Substitutions in a minibinder against an SHSP domain-containing protein

The target is an SHSP domain-containing protein from Mesangiospermae.

Target sequence: MSLIRSLFATPFSTDVYGSNNEISTFANVEVDWKETPEAHVFKADLPGLKKEEVKVEIEEGRVLQISGERSVEDEEKNDKWHRMERGRGKFVRKFWLPENAKVDEVKASMENGVLTVTIPKAEEKKPEVKAIEITGA

Starting binder sequence: PSFREEVLEVLADPSVPASARRGARELLRLIREQGGRAPIEMNLLFIDEGPRATFIFADGRVLRLTPQ

Modelled complex:
């Protein structure tokens, strides 16, 4: 069963927001996407996760997927929570990459809880301009 | 299959809950308003209360799904 089919197997509320709305997503993974002349660069803040707990994948259709899981803390019988704000659960982030991304040359590294994914850009062919000699008298 | 085709397959499945069908139809409406283009980003979180999803489109429109 695909990720999309799994998502729609449960009942949910649907909300639509306009282009200027700010979206608050608790336990969201913060990800920046920058395009330089040479590459697409993604940086994800994943505090507390080891690189072995994070997956970076390229799916068909040129989709970058970053996923992982933060463990749910066990609750003991006599525990009382006064505040629970740390991120937990399984997360998946998908980014539909432009055609100029060389998806077979992806590099990923993680340091100090920051995942960096770098995808080189295809070299754009410039139109050839040739001077045409004018002949005649 | 393309993202749009996966959503269409959701609507063809009679086992999908009614509220989820409404969400899938809304997602298709947004795709149609984008000229058939898929979202540019998707954010999923699976937690105790059920999955949460955010779909972000090129024009900045956002569709958010939260557990009932």
């Amino acid at each position: 069963m695909s990720l999309i089919r799994s998502l729609f197997a449960t009942p949910f509320s649907t909300d639509v927001y306009g282009s200027n709305n700010e979206i608050s997503t608790f336990a969201n993974v913060e990800v920046d996407w920058k395009e330089t002349p040479e590459a697409h660069v993604f940086k994800a803040d994943l505090p507390g996760l080891k690189k072995e707990e994070v997956k970076v994948e390229i799916e068909e259709g040129r989709v970058l997927q970053i996923s992982g899981e933060r463990s749910v803390e066990d609750e003991e019988k006599n525990d009382k929570w006064h505040r629970m704000e740390r991120g937990r659960g399984k997360f998946v982030r998908k980014f539909w990459l432009p055609e100029n991304a060389k998806v077979d040359e992806v590099k990923a590294s993680m340091e100090n809880g920051v995942l960096t994914v770098t995808i080189p850009k295809a070299e754009e062919k410039k139109p050839e301009v040739k001077a045409i000699e004018i002949t005649g008298a | 299959p393309s993202f749009r085709e996966e959503v269409l397959e959701v609507l063809a499945d009679p086992s999908v809950p009614a509220s989820a069908r409404r969400g899938a139809r809304e997602l298709l409406r947004l795709i149609r308003e984008q000229g058939g283009r898929a979202p540019i980003e998707m954010n999923l979180l699976f937690i105790d209360e059920g999955p949460r999803a955010t779909f972000i489109f090129a024009d900045g429109r956002v569709l958010r799904l939260t557990p009932q």

All structures and outcomes described here are predicted by a model, and none has been measured.

The first variant is R61L. R61, on the binder's third strand, rests against target G18. Relative to the starting design, the modelled interaction gets much weaker, and the variant cannot be placed on the target with confidence. A leucine in place of an exposed, charged residue may be unfavorable, but so small a contact does not explain so large a loss. The starting design remains the baseline.

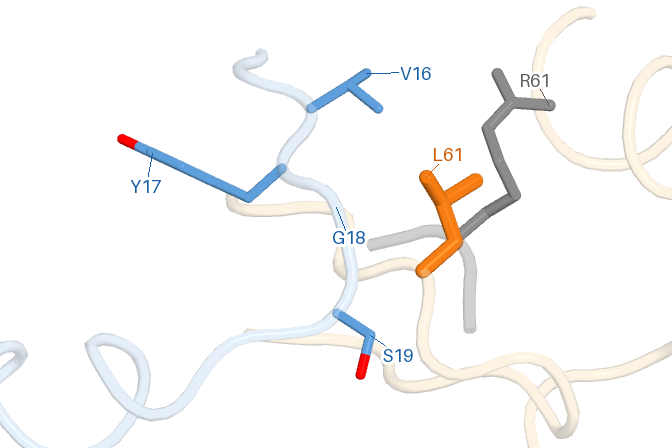
R61L beside target V16, Y17, G18 and S19, with the old side chain in gray, the new one in orange and the target's residues in blue. Throughout, dashed lines are the polar contacts of just the one model drawn; the description keeps to bonds found in a majority of the models.

Next comes F3L/I47D. In the binder's first helix, F3 lies against target I4 and W96, while the loop residue I47 only grazes target R88 and G89. This variant is superior by the score. The binder's L3 keeps the same partners, D47 remains peripheral, and binder E6 gains a hydrogen bond to target S2, though binder L63 eases away from target T14. Leucine may fit more comfortably, or aspartate may suit the positive charge near R88; the two effects cannot be separated. Both substitutions enter the baseline.

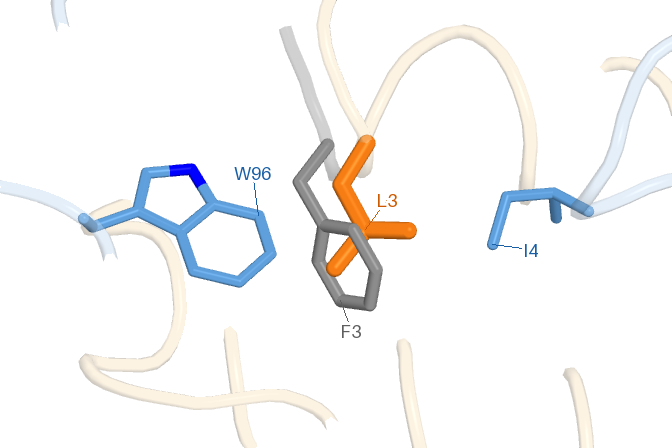
F3L with target I4 and W96.

E41D/F46Y alters the binder's first strand. E41 forms a salt bridge with target R93 and touches F95. F46 meets target L3, S6 and K90, with a backbone hydrogen bond to K90. The pair is expected to reduce affinity. D41 retains the salt bridge, and Y46 keeps L3 and the backbone bond while hydrogen bonding to S6. Elsewhere, binder A20 loses target F12 and binder P51 picks it up. The shorter acid or the added hydroxyl may shift the fit, but the contacts single out neither.

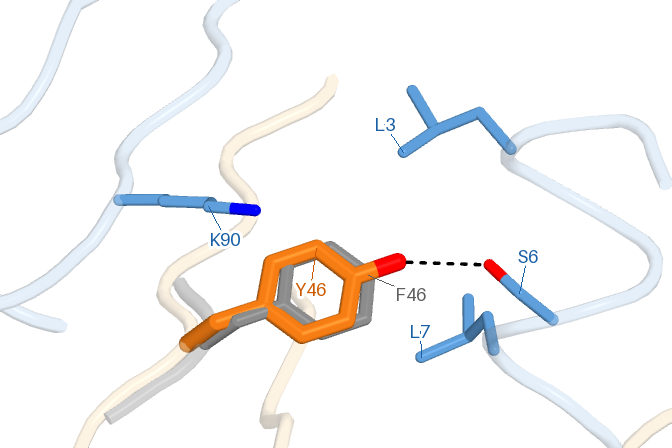
F46Y with target L3, S6, L7 and K90.

V16I/R61L combines a substitution at binder V16, a loop residue that just brushes target F8, with another replacement of the arginine beside target G18. The result is inferior to the baseline by the score. I16 gains no closer contact, and L61 now lies against target V16. Binder P17 loses target A9, binder S19 loses its hydrogen bond to target F12, and binder P51 loses target T10. The larger isoleucine may disturb its neighbors, although R61L, already unfavorable alone, could account for the decline.

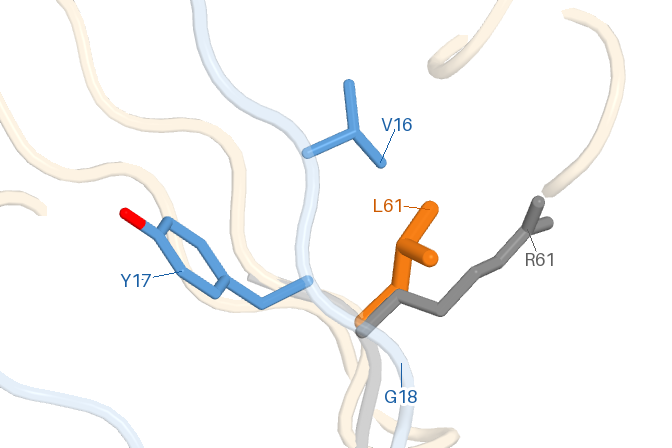
R61L with target V16, Y17 and G18.

In E41K/L63P, the binder's salt-bridge partner for target R93 becomes lysine, and L63, a third-strand residue in light contact with target T14, D15 and V16, becomes proline. Predicted affinity falls sharply, and no reliable bound arrangement emerges. Either substitution is a plausible cause. Lysine brings a positive charge next to R93, while proline lacks a backbone NH and tends to distort a strand, here one that pairs with the target.

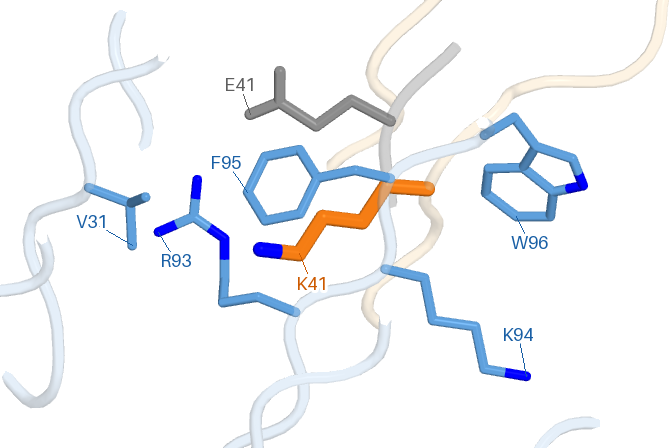
E41K, laid onto the baseline's pose, with target V31, R93, K94, F95 and W96.

L45F enlarges a residue on the binder's first strand that touches target N28. The modelled interaction is essentially unchanged. F45 spreads across target A27, R88, G89, K90 and F91, while binder V62 loses target N20. There seems to be room for a ring, but broader contact brings no clear benefit, and the baseline keeps leucine.

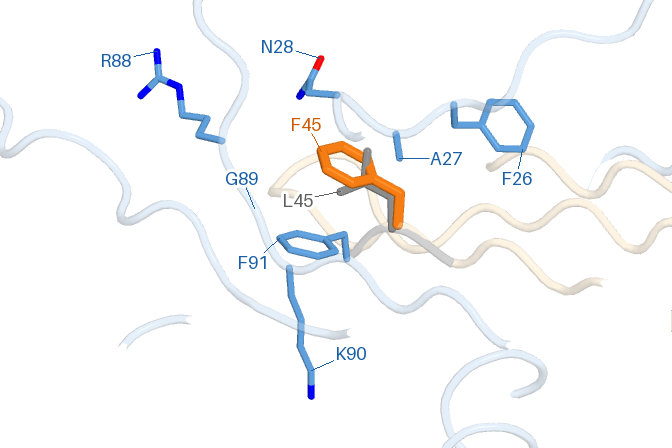
L45F with target F26, A27, N28, R88, G89, K90 and F91.

V62L lengthens a side chain on the binder's third strand. V62 touches target N20 and makes a backbone hydrogen bond with Y17. By the score, the variant is level with the baseline. L62 keeps that bond and leans on Y17 instead, and binder N43 and T54 gain contacts with target T25. The backbone pairing probably matters more than the choice between these aliphatic residues. Valine stays.

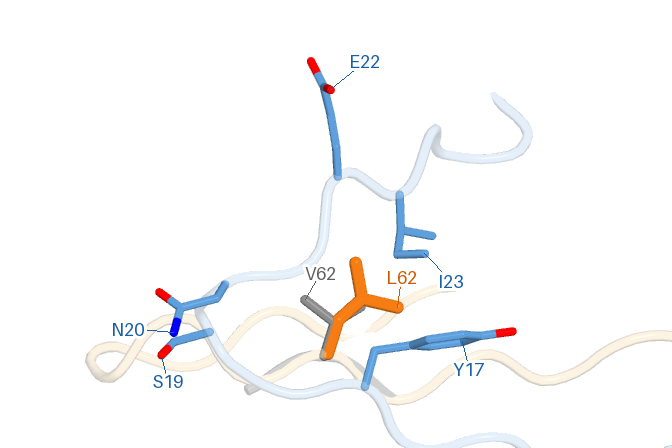
V62L with target Y17, S19, N20, E22 and I23.

S19T adds a methyl group in the binder's second helix, where S19 hydrogen bonds to the backbone of target F12. Little change in affinity is expected. T19 rests on target P11 in place of making that bond, and binder P17 loses target T10 and P11. The new contact may roughly offset the lost ones, and the substitution is not kept.

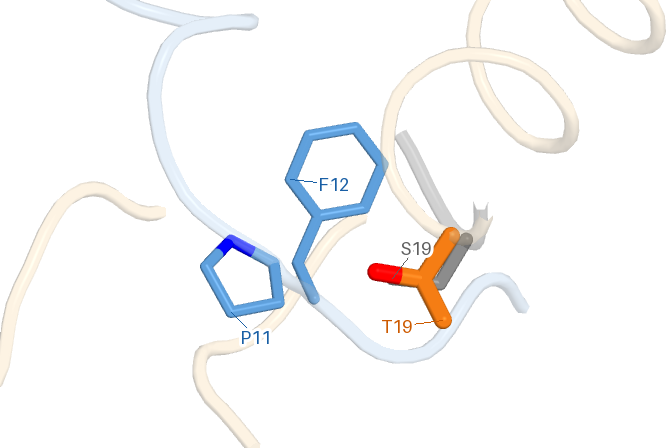
S19T with target P11 and F12.

P39G/M42F acts at the start of the binder's first strand. The loop residue P39 lies on target W96, and M42 fits among target I4, K94 and W96, its backbone bonded to K94. The variant is far inferior by the score, and the model finds no convincing way to seat it. Glycine may loosen the loop, and a rigid ring may not fit where flexible methionine does. Their shares of the loss are unknown.

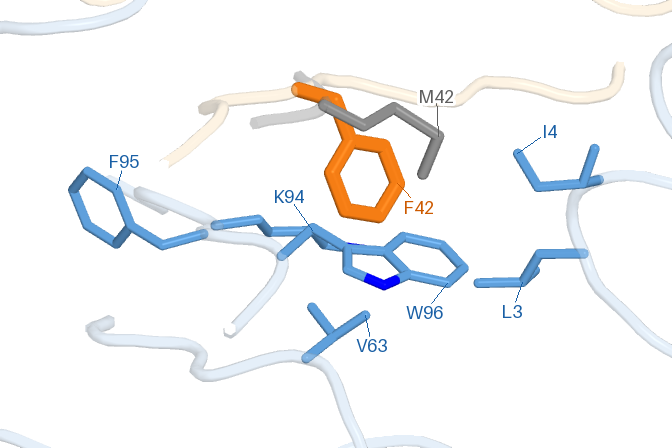
M42F with target L3, I4, V63, K94, F95 and W96.

E9A/F46E removes one acid from the binder and adds another. E9, in the first helix, scarcely reaches target R5, whereas F46 covers target L3, S6 and K90. Predicted affinity stays about where it was. A9 makes no lasting contact, and E46 retains only the backbone bond to K90. The ring thus appears dispensable, unless E9A or an attraction between glutamate and the nearby lysine compensates. Neither substitution is carried forward.

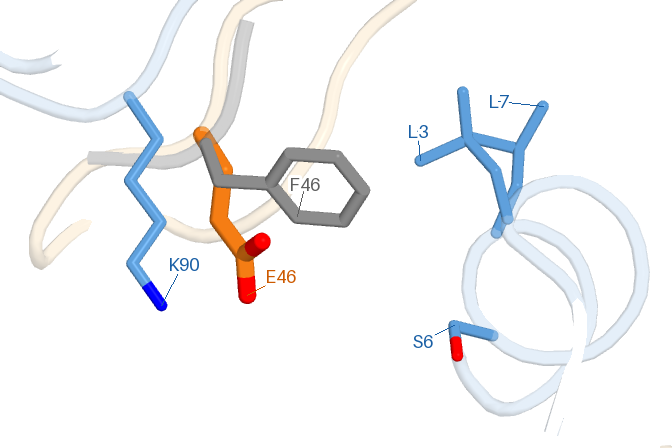
F46E with target L3, S6, L7 and K90.

M42Q replaces the binder's methionine among target I4, K94 and W96 with a polar residue of similar length. The modelled interaction gets weaker. Q42 holds on to K94, including the backbone bond, but loses I4 and W96, and binder P39 also comes away from W96. This single substitution suggests that the site needs a nonpolar side chain as well as strand pairing.

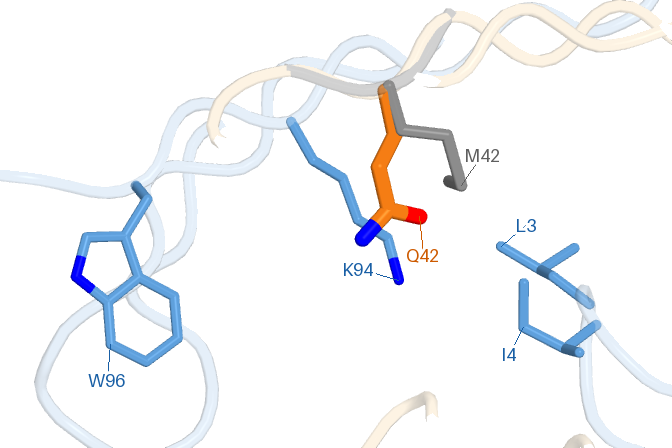
M42Q with target L3, I4, K94 and W96.

R61Q/Q68F changes the binder's arginine beside target G18 and its last residue, which touches target P11 and F12. The variant is neither superior nor inferior by the score. Q61 only skims the target from V16 to S19, F68 extends its contact to S13, and binder V62 loses target N20. Position 61 may accept a polar replacement more readily than leucine, though F68 could be masking a cost. The baseline is unchanged.

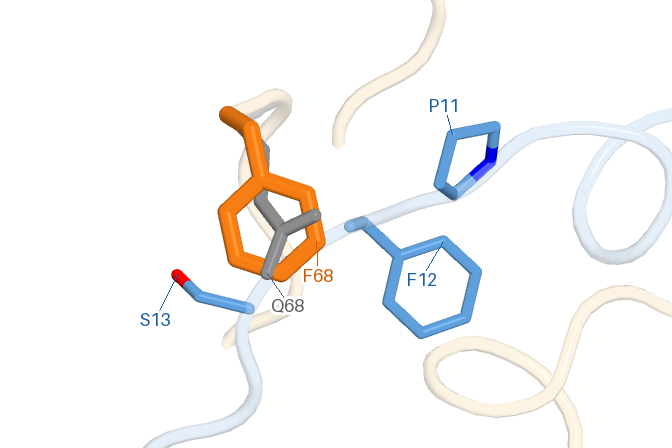
Q68F with target P11, F12 and S13.

L44E/R64G affects both binder strands that pair with the target. L44 contacts target L3, L7 and V92, and R64 lies along target Y17; their backbones bond to V92 and D15, respectively. A large reduction in affinity is expected. Both backbone bonds survive, but E44 keeps side-chain contact only with L3, and G64 loses Y17. Binder P17 and E26 also lose contacts. A charge in a hydrophobic patch is probably costly, as is a flexible glycine within a strand, and either could dominate.

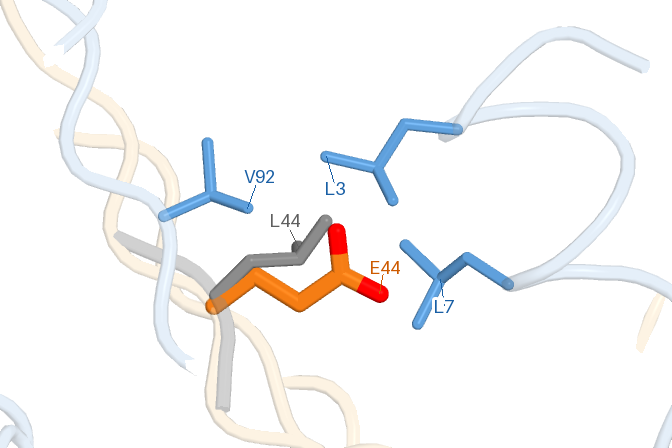
L44E with target L3, L7 and V92.

The next variant is A20G/R52E. A20, in the binder's second helix, nestles against target F8 and F12, and R52, on its second strand, touches target F26. Here the modelled interaction gets weaker. G20 hardly reaches the two rings, while E52 still meets F26. Binder P17 loses target T10 and P11, and the salt bridge from binder D48 to target R88 disappears. Glycine likely leaves a gap and destabilizes the helix, but the charge reversal may also contribute.

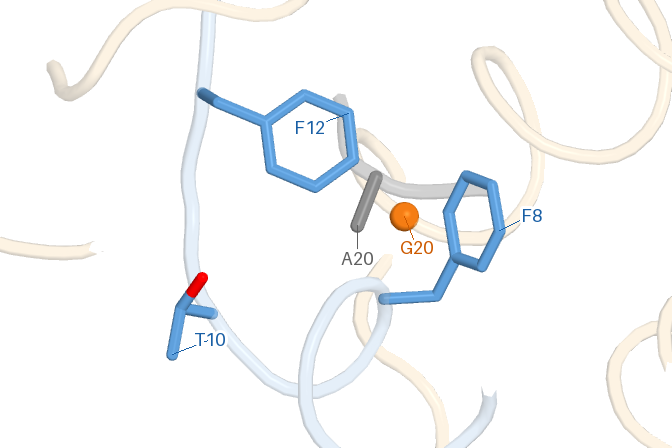
A20G with target F8, T10 and F12.

L44A shortens the binder's leucine that contacts target L3, L7 and V92. This substitution is expected to enhance affinity. A44 keeps only the backbone bond to V92. Binder F46 now reaches target L7, while binder L65 loses L7 and binder R61 loses target G18. Leucine may have been crowding the site, so that a small, uncharged residue lets the surfaces settle together, which is compatible with the poor result for the variant carrying glutamate here. L44A joins F3L/I47D in the baseline.

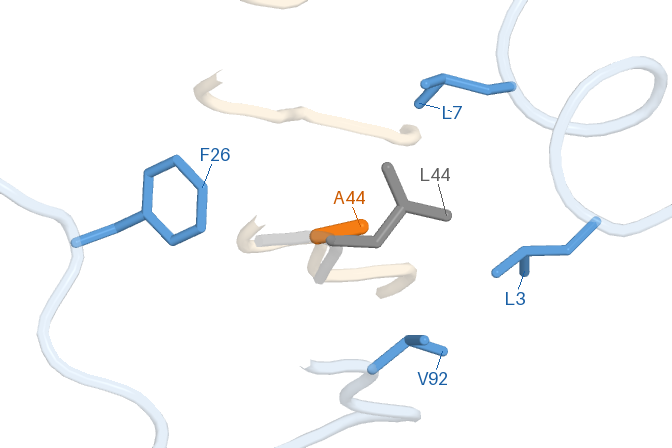
L44A with target L3, L7, F26 and V92.

R52D/R64Y replaces two binder arginines. R52 touches target F26, while R64 lies on target Y17 and hydrogen bonds to the backbones of D15 and S24. Against the new baseline, the variant is far inferior by the score. Both new residues preserve these contacts, so the local picture does not explain the drop. Farther away, binder M42 gains target I4 and L7, but binder P17 and P51 lose target T10, and binder Q68 loses a backbone bond to target P11. The loss of positive charge may matter, though neither position is tested alone.

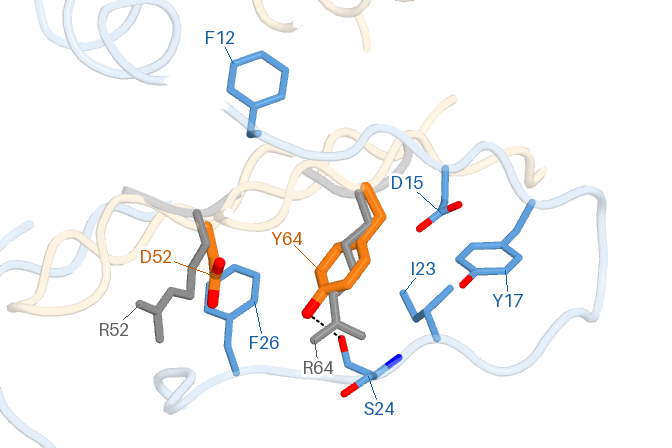
R64Y and R52D with target F12, D15, Y17, I23, S24 and F26.

L45F is now tried alongside A44, in a baseline where binder L45 touches target F26, G89 and F91. The modelled interaction holds roughly steady. F45 gives up F26 and contacts target N28 and the stretch from R88 to F91. As before, the ring seems to be accommodated without adding anything, and leucine stays.

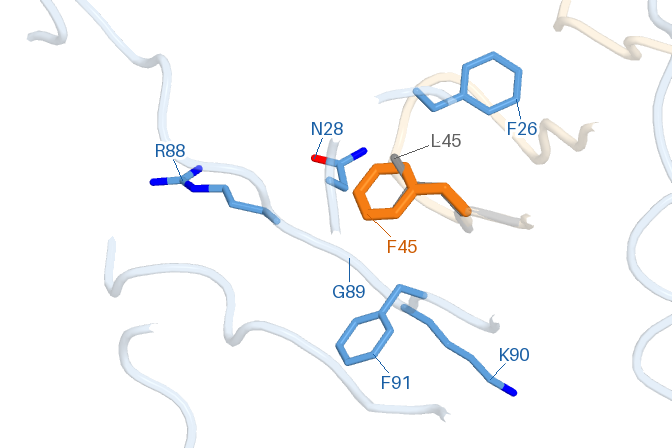
L45F with target F26, N28, R88, G89, K90 and F91.

The best design overall carries F3L/L44A/I47D. It is far superior to the starting design by the score, and its interface is predicted with confidence.

Final binder sequence: PSLREEVLEVLADPSVPASARRGARELLRLIREQGGRAPIEMNALFDDEGPRATFIFADGRVLRLTPQ

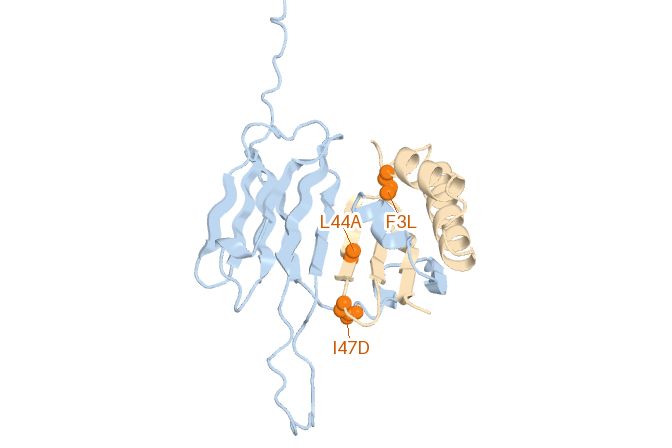
The final complex, with the target in pale blue, the binder in pale orange and the substituted side chains of F3L/L44A/I47D as orange spheres.

The predictions favor a binder that pairs backbones with two stretches of this target. Binder positions 40, 42, 44 and 46 bond to target W96, K94, V92 and K90, and binder positions 62, 64, 66 and 68 bond to target Y17, D15, S13 and P11. Nonpolar side chains cover the target's short N-terminal helix: binder L3 meets I4, binder F46, P51, A53 and F55 meet L7, and binder V10, A20, A24, L27 and L65 meet F8.

The clearest predicted preferences, from single substitutions, are for small alanine at binder position 44, flexible nonpolar methionine at 42 beside target W96, and arginine over leucine at 61. Paired substitutions give more tentative support to leucine at 3 with aspartate at 47, glutamate at 41 opposite target R93, proline at 39, alanine at 20, and arginine at 52 and 64. Positions 19, 45 and 62 tolerate modestly larger residues without predicted gain.

The predictions argue against a polar residue at 42 and, less certainly, against a ring there, an acid at 44, a positive charge facing target R93, proline or glycine in the third strand, and glycine beside target F8, F12 or W96. Throughout, they favor side chains that fit around the paired strands over those that simply touch more of the target.